Reshaping a nanobody against AseR

The surface this nanobody covers on AseR, a bacterial helix-turn-helix transcriptional repressor, is mostly helical, with adjoining loops and a mix of charged and hydrophobic side chains. All structures and binding outcomes here are computed predictions, untested by experiment.

The target: MAHITFTETVTIHQALSDPLRILIMRLLMERELCVCELVRALEEPQYKVSRHLAVLKNAGLVRDWREGTWMHYELAPTLPETWMAALRALMAVWDTQTEIQATLWRLHQRADRKPGEAVGCCKE

The starting nanobody: QVQLQESGGGLVQAGGSLRLSCAVSGITVSDISSYWYRQAPGKQRELVAIILLNGGTQYADSAKGRFTISRDNTKNTVYLQMDNLKPEDTAVYYCNAGNLNGEYWGQGTQVTVSS

Predicted complex (target, then binder):
């Protein structure tokens, strides 16, 4: 099992002490998302979402990767299972909040996609 | 690879019930969030129900109290139980699931509710 130091534990808690970062984390617990999907669901400007994603990445909670010009984000695969279990427990608490529920609904409301059509990350 | 196959649609009188099924292959249903959408002719497709990874459910206002989404891990299948059906529920119903590689859609099943 990978060791996370006490200082790293504090950094993770600090990264989660923000409403927007909790919403981002909750969305990424559903699946990998590109930045435009996050911006759409959160209803926040991209520069602000990107800044908060950087905080989460520096805390070791998420990782990024590039597909062409678009950035994708996912939960860091290096997170210990003990932290994944803690995040799943927090998710149950977060899901009682109307703001979380509304943001999840917006993530999945996609009137512009057709059944059976291949989809890219951030379609025009 | 990942395939979704809907069934259970048909013609039903108002006030009746139907259960739609979405058989999933190529991925375990407990590893994805699953969704039901519907599209009536000339209308935009709308999200009807969600079942999240943790089993939590959400519904469109038009479906609350009448529709229930569920999954059966032993059959690798997602269901939409539709009770007290109304003519405005008439649409093609699609199951959808998403993962890291994008989204997967079924071909749809027609539900027609006559008055």
């Amino acid at each position: 099992m990978a060791h996370i130091t006490f200082t790293e534990t504090v950094t993770i808690h600090q990264a989660l002490s923000d409403p927007l970062r909790i919403l981002i984390m909750r969305l990424l617990m559903e699946r990998e998302l590109c930045v435009c999907e996050l911006v759409r669901a959160l209803e926040e400007p991209q520069y602000k979402v990107s800044r908060h994603l950087a905080v989460l990445k520096n805390a070791g909670l998420v990782r990024d990767w590039r597909e062409g010009t678009w950035m994708h984000y996912e939960l860091a695969p290096t997170l210990p299972e003990t932290w994944m279990a803690a995040l799943r427990a927090l998710m149950a608490v977060w899901d009682t909040q109307t703001e979380i529920q509304a943001t999840l609904w917006r993530l999945h409301q996609r009137a512009d996609r057709k059944p059976g059509e291949a989809v890219g990350c951030c379609k025009e | 690879q990942v395939q979704l196959q809907e069934s259970g649609g048909g013609l039903v009188q108002a006030g009746g019930s139907l259960r739609l099924s979405c058989a999933v292959s190529g991925i375990t249903v407990s590893d994805i969030s699953s969704y039901w959408y519907r599209q009536a002719p000339g209308k935009q497709r709308e999200l009807v129900a969600i079942i999240l990874l943790n089993g939590g459910t959400q519904y469109a206002d038009s479906a609350k109290g009448r529709f229930t989404i569920s999954r059966d891990n032993t059959k690798n299948t997602v269901y939409l139980q539709m009770d007290n059906l109304k003519p405005e529920d008439t649409a093609v119903y699609y199951c959808n699931a998403g993962n890291l590689n994008g989204e997967y859609w079924g071909q749809g099943t027609q539900v027609t509710v006559s008055s």

Residues are numbered sequentially along each chain, with no antibody numbering scheme. Each step changes the baseline, meaning the best design so far, and is compared with it.

What happens to binding when the nanobody carries L52H/N54I in CDR2? It probably deteriorates. In the baseline, L52 grazes the target's R26, E30, D95 and L104, while N54 hydrogen-bonds to its D95. Isoleucine's side chain cannot make that bond, but the variant has no reliable pose, and neither change can be singled out. Both are dropped.

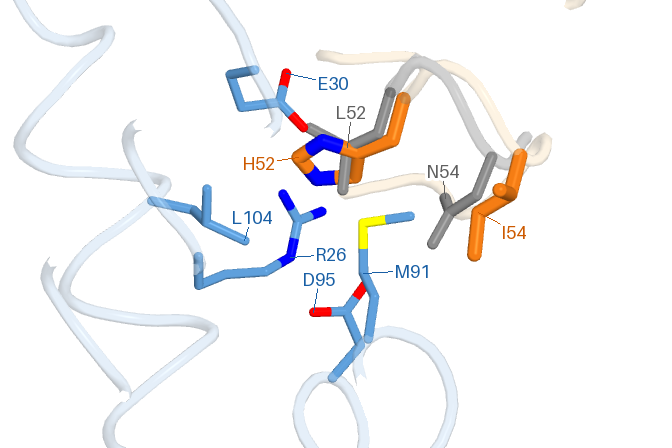
L52H/N54I laid onto the baseline pose near the target's R26, E30, D95 and L104, with old side chains gray, new ones orange and target residues blue. Throughout, dashed lines are the polar contacts of just the one model drawn; the text goes by what most predictions agree on, which may be fewer bonds.

Does L52R alone make the nanobody a weaker binder? Yes, it is predicted to be weaker. Arginine trades leucine's light contacts for packing against the target's D95 and Q101, but forms no salt bridge with the aspartate. A long, charged side chain may suit this partly hydrophobic spot poorly, and L52 stays.

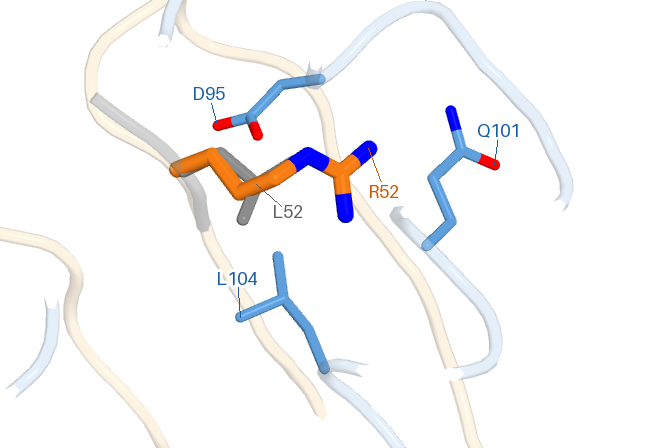
L52R with the target's D95, Q101 and L104, the old binder laid onto the new pose.

Is S33R, in CDR1, likely to make the nanobody stickier? No, likely far less sticky. The binder's S33 hydrogen-bonds to the target's E30, and with arginine there the complex can no longer be placed with confidence. The charges are complementary, but a site served by a short serine may not easily take such a long replacement.

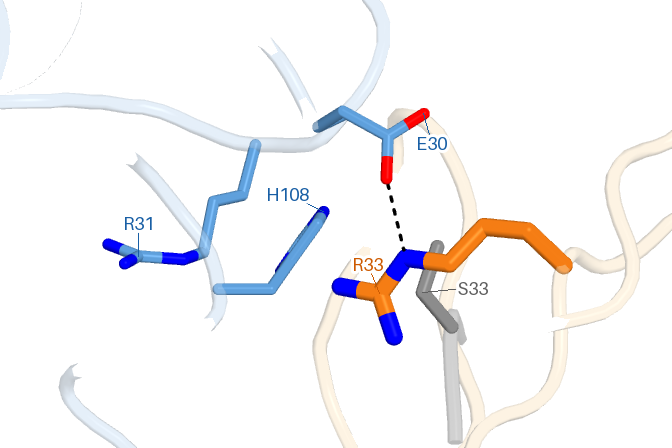
S33R with the target's E30, R31 and H108.

Does L100N/G102I, in CDR3, bring stronger binding than the baseline? No, predicted binding is about equal. L100 only brushes the target's R31, E32 and E74, and asparagine keeps a faint touch on R31. Position 102 has no consistent partner as either glycine or isoleucine. Little seems to be at stake, and the baseline stands.

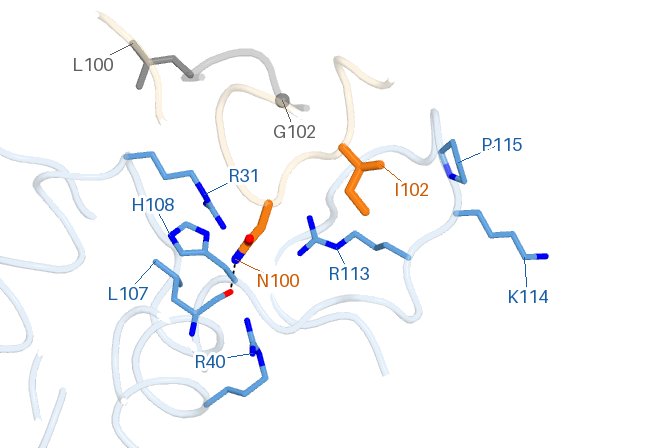
L100N/G102I with target residues including R31, H108 and R113, the old binder laid onto the new pose.

How does binding respond to L100V? It probably stays level. Valine exchanges leucine's glancing contacts with charged residues for packing against the target's M29 and L75. These hydrophobic partners look like a better match, yet the new contacts bring no clear gain, so leucine remains.

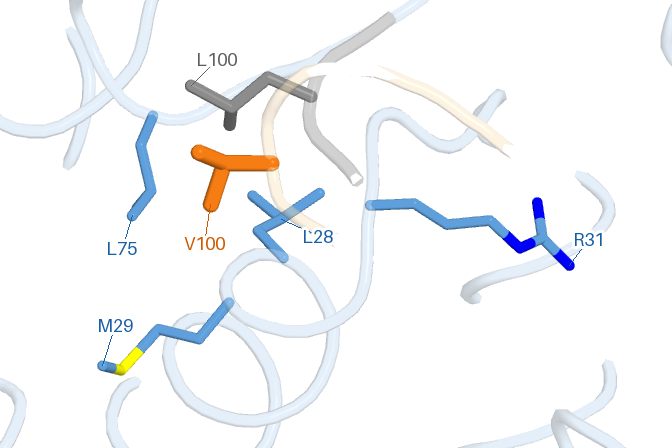
L100V with the target's L28, M29, R31 and L75, the old binder laid onto the new pose.

Does Q58H/N99D weaken binding? Yes, the prediction is far weaker. The binder's Q58, in CDR2, rests against the target's W105, and N99, in CDR3, skims its R31. An aspartate near an arginine sounds attractive, but the variant yields no trustworthy pose, leaving the cause unresolved. Neither change is kept.

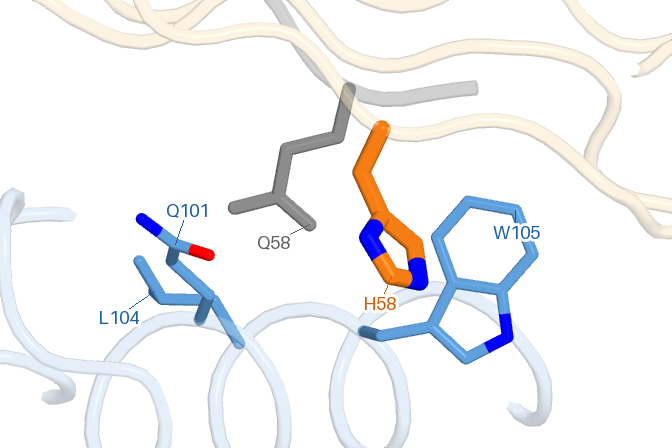
Q58H with the target's Q101, L104 and W105.

Is N99G/L100N likely to make the nanobody stickier? No, binding is likely unchanged. Before and after, these CDR3 positions make only marginal contact around the target's R31, with both now also brushing E30. Neither original side chain appears essential in this pose, and the baseline is retained.

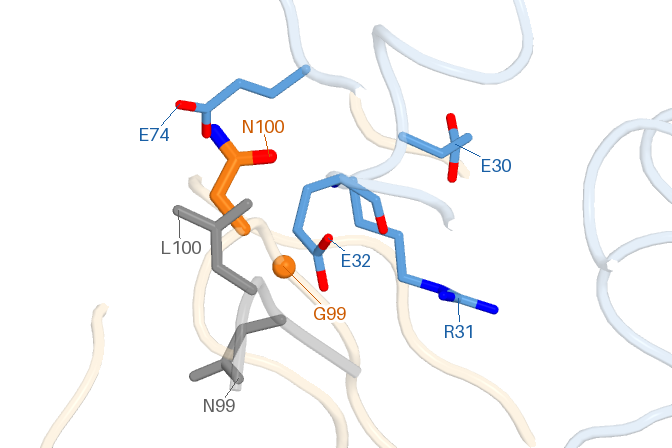
N99G/L100N with the target's E30, R31, E32 and E74.

Does L53K, in CDR2, strengthen binding? No, predicted binding falls sharply. L53 makes only slight contact with the target's M29, and the lysine variant has no dependable pose. A charge may be unwelcome beside that methionine, though so light a contact hardly explains the size of the loss. Leucine stays.

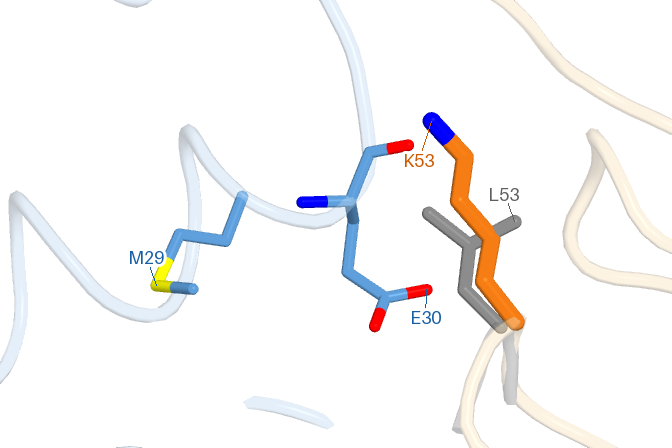
L53K laid onto the baseline pose, with the target's M29 and E30.

What happens to binding with Y35S/G98S? It probably improves. In CDR1, Y35 hydrogen-bonds to the target's H108 and leans against it, whereas serine scarcely reaches it. In CDR3, position 98 goes from grazing the target's R31 to packing against it. The firmer CDR3 contact may outweigh the loss, or removing the ring may allow a better fit. The step cannot separate them, and both enter the baseline.

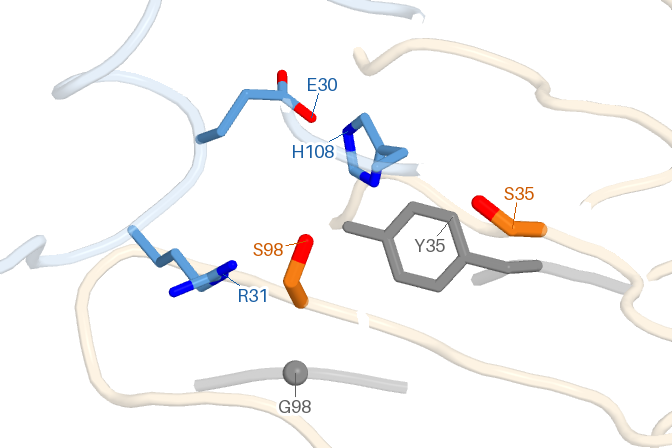
Y35S/G98S with the target's E30, R31 and H108.

Does following this with S35R make the nanobody a weaker binder? No, it is predicted to be stronger. Arginine restores the hydrogen bond and packing with the target's H108 and adds a salt bridge to its E30. Length and positive charge plausibly let it join two parts of the surface as neither tyrosine nor serine did. Elsewhere, the binder's S98 gains a hydrogen bond to the E30 backbone, while N54 loses its bond to the target's D95. R35 is carried forward.

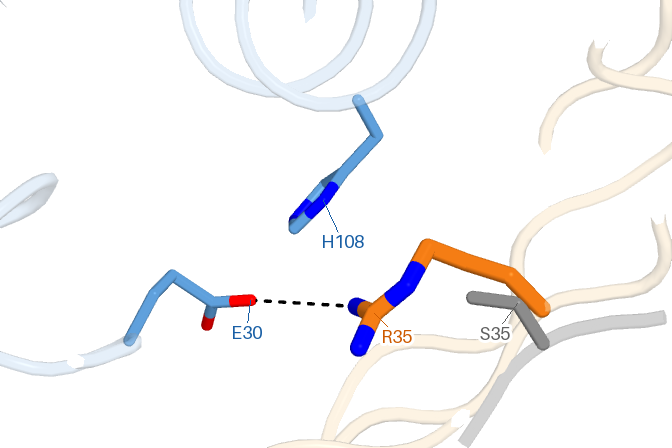
S35R with the target's E30 and H108.

Is S33R/Q58L likely to make this new baseline stickier? No, likely less sticky. R33 forms a salt bridge with the target's E30 and a hydrogen bond to its M29 backbone, but also comes near the positive R26. L58 still lies against the target's Q101 and W105, without glutamine's hydrogen bond to the Q101 backbone. The binder's E103 also loses its salt bridge to the target's R113. Either change could hurt, though S33R has already fared badly alone, and both are discarded.

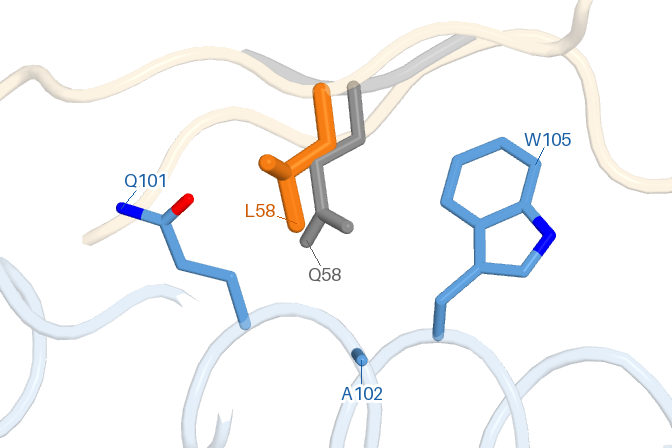
Q58L with the target's Q101, A102 and W105.

Does S98L bring stronger binding? No, modelled binding weakens. Leucine presses against the target's E30 but gives up serine's hydrogen bond to that residue's backbone. The binder's S33 and R35 also lose their hydrogen bonds to E30 and H108, respectively. Extra bulk seems to disturb this polar cluster, so serine stays.

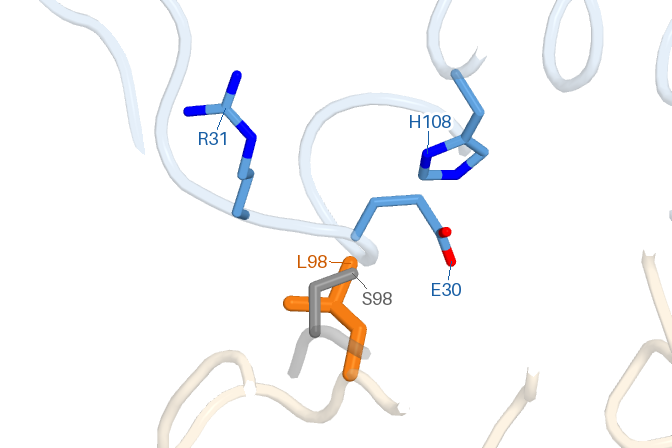
S98L with the target's E30, R31 and H108.

What does N54R/Q58W do to binding? It probably deteriorates a great deal. R54 packs against the target's A92, which asparagine only brushed, and W58 spreads over its T98, Q101, A102 and W105, hydrogen-bonding to Q101. Farther off, the binder's Y94 and E103 lose packing, and its R45 approaches the target's similarly charged K114. The larger side chains may shift the whole fit despite their local gains. Both are dropped.

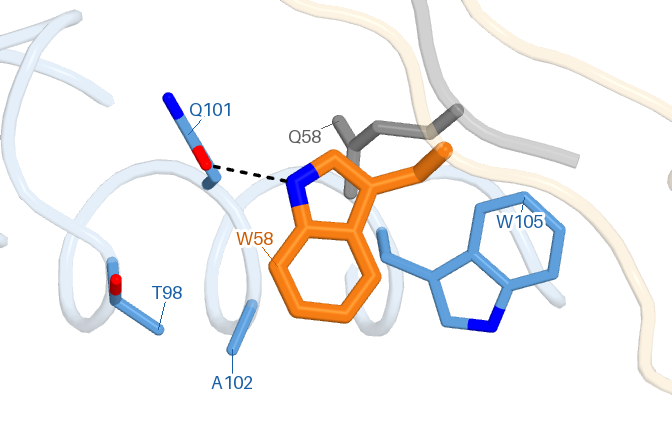
Q58W with the target's T98, Q101, A102 and W105.

Does N101G, in CDR3, weaken the binder? No, stronger binding is predicted. Asparagine has no stable contact, whereas glycine makes a backbone-to-backbone hydrogen bond with the target's M29. Its flexibility and lack of a side chain probably let the loop come closer. The binder's D31 also engages the target's R88, although some packing is lost elsewhere, including that of L100 against M29. G101 joins the baseline.

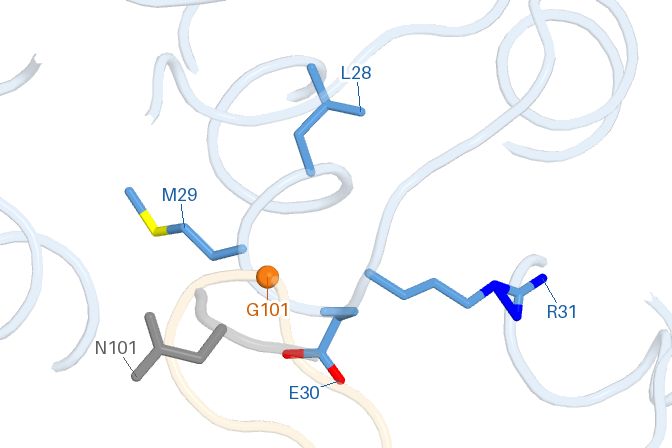
N101G with the target's L28, M29, E30 and R31, the old binder laid onto the new pose.

Is D31P/G56F likely to make the nanobody stickier? Yes, likely stickier. In CDR1, proline gives up D31's packing and backbone hydrogen bond with the target's R88, but the binder's V29 and S30 take over those roles, and I32 settles against the target's M29. In CDR2, F56 reaches the target's Q101, which glycine did not, while Q58 lets go of it. Proline may shape its loop as phenylalanine adds surface, but the credit cannot be divided. Both are kept.

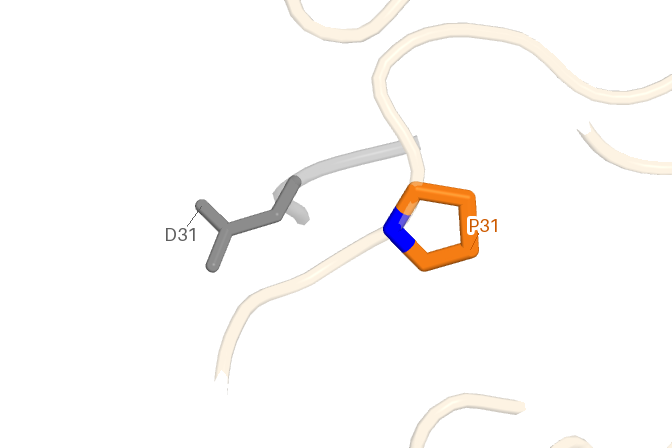
D31P, the old binder laid onto the new pose, with no target residue close enough to be drawn.

Does F56Y bring stronger binding than the baseline? No, predicted binding matches it. Either ring lies against the target's Q101, and tyrosine's hydroxyl finds no hydrogen bond with the target. The shared ring seems to be what this contact uses, and phenylalanine stays.

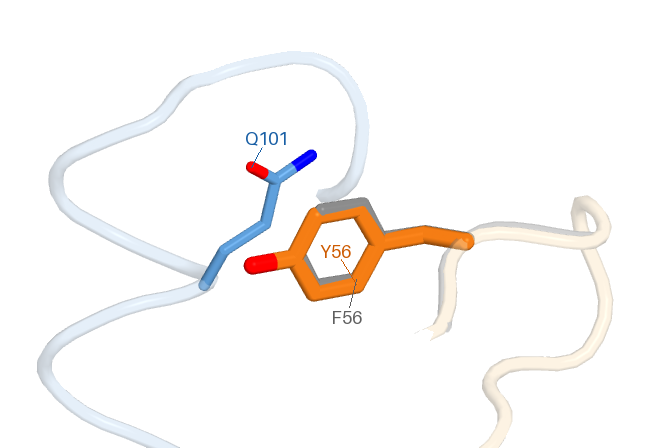
F56Y with the target's Q101.

What happens to binding with F56Y/S98A? It probably stays level. Y56 again rests against the target's Q101. Alanine keeps serine's packing against E30 but loses its hydrogen bonds to that target residue's side chain and backbone. Since F56Y alone is neutral, those bonds appear dispensable, which suggests that leucine's earlier problem was size. The baseline holds.

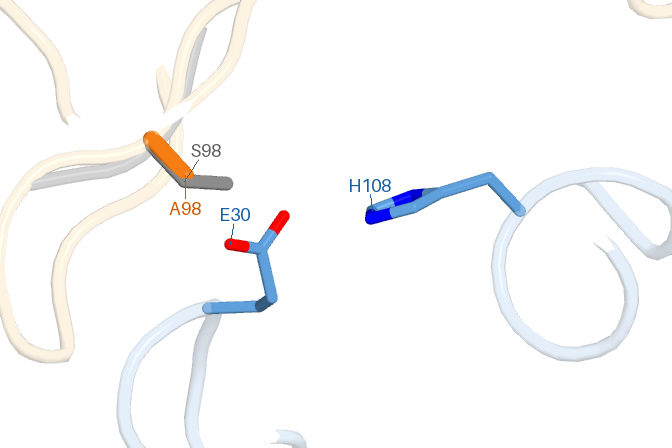
S98A with the target's E30 and H108.

The best design overall carries D31P/Y35R/G56F/G98S/N101G relative to the start. It has a confidently modelled interface and is predicted to bind far better.

Its sequence: QVQLQESGGGLVQAGGSLRLSCAVSGITVSPISSRWYRQAPGKQRELVAIILLNGFTQYADSAKGRFTISRDNTKNTVYLQMDNLKPEDTAVYYCNASNLGGEYWGQGTQVTVSS

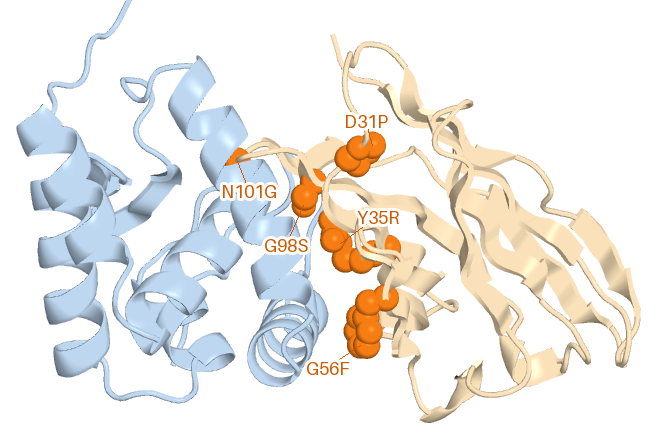
The whole final complex, target pale blue and binder pale orange, with side chains that differ from the start as orange spheres.

For this target, the predictions favor a polar cluster around its E30 and H108. Arginine at binder position 35 spans the two, serine at 33 bonds to E30, and a small residue at 98, serine or alanine, fits alongside. Glycine at 101 is favored for reaching the backbone of the target's M29. Proline at 31 and an aromatic ring at 56 are supported as a pair, with CDR1 meeting the target's R88 and the ring covering its Q101.

Hydrophobic contacts complete the modelled interface. The binder's L47, I50 and A60 join Q58 around the target's W105, I32 and L53 meet its M91, and L52 meets its L104. At the edge, the binder's R45 and E103 pair with the target's E117 and R31. Of these supporting positions, only 52, 53 and 58 are tested.

The predictions argue against arginine at binder positions 33 and 52, lysine at 53 and leucine at 98. Replacements at 54 and 58 fare poorly too, though always alongside another change. Position 100 tolerates valine or asparagine in the early baseline. Throughout, added bulk or charge is best judged by its effect on the whole interface, since a new local contact often comes with losses elsewhere.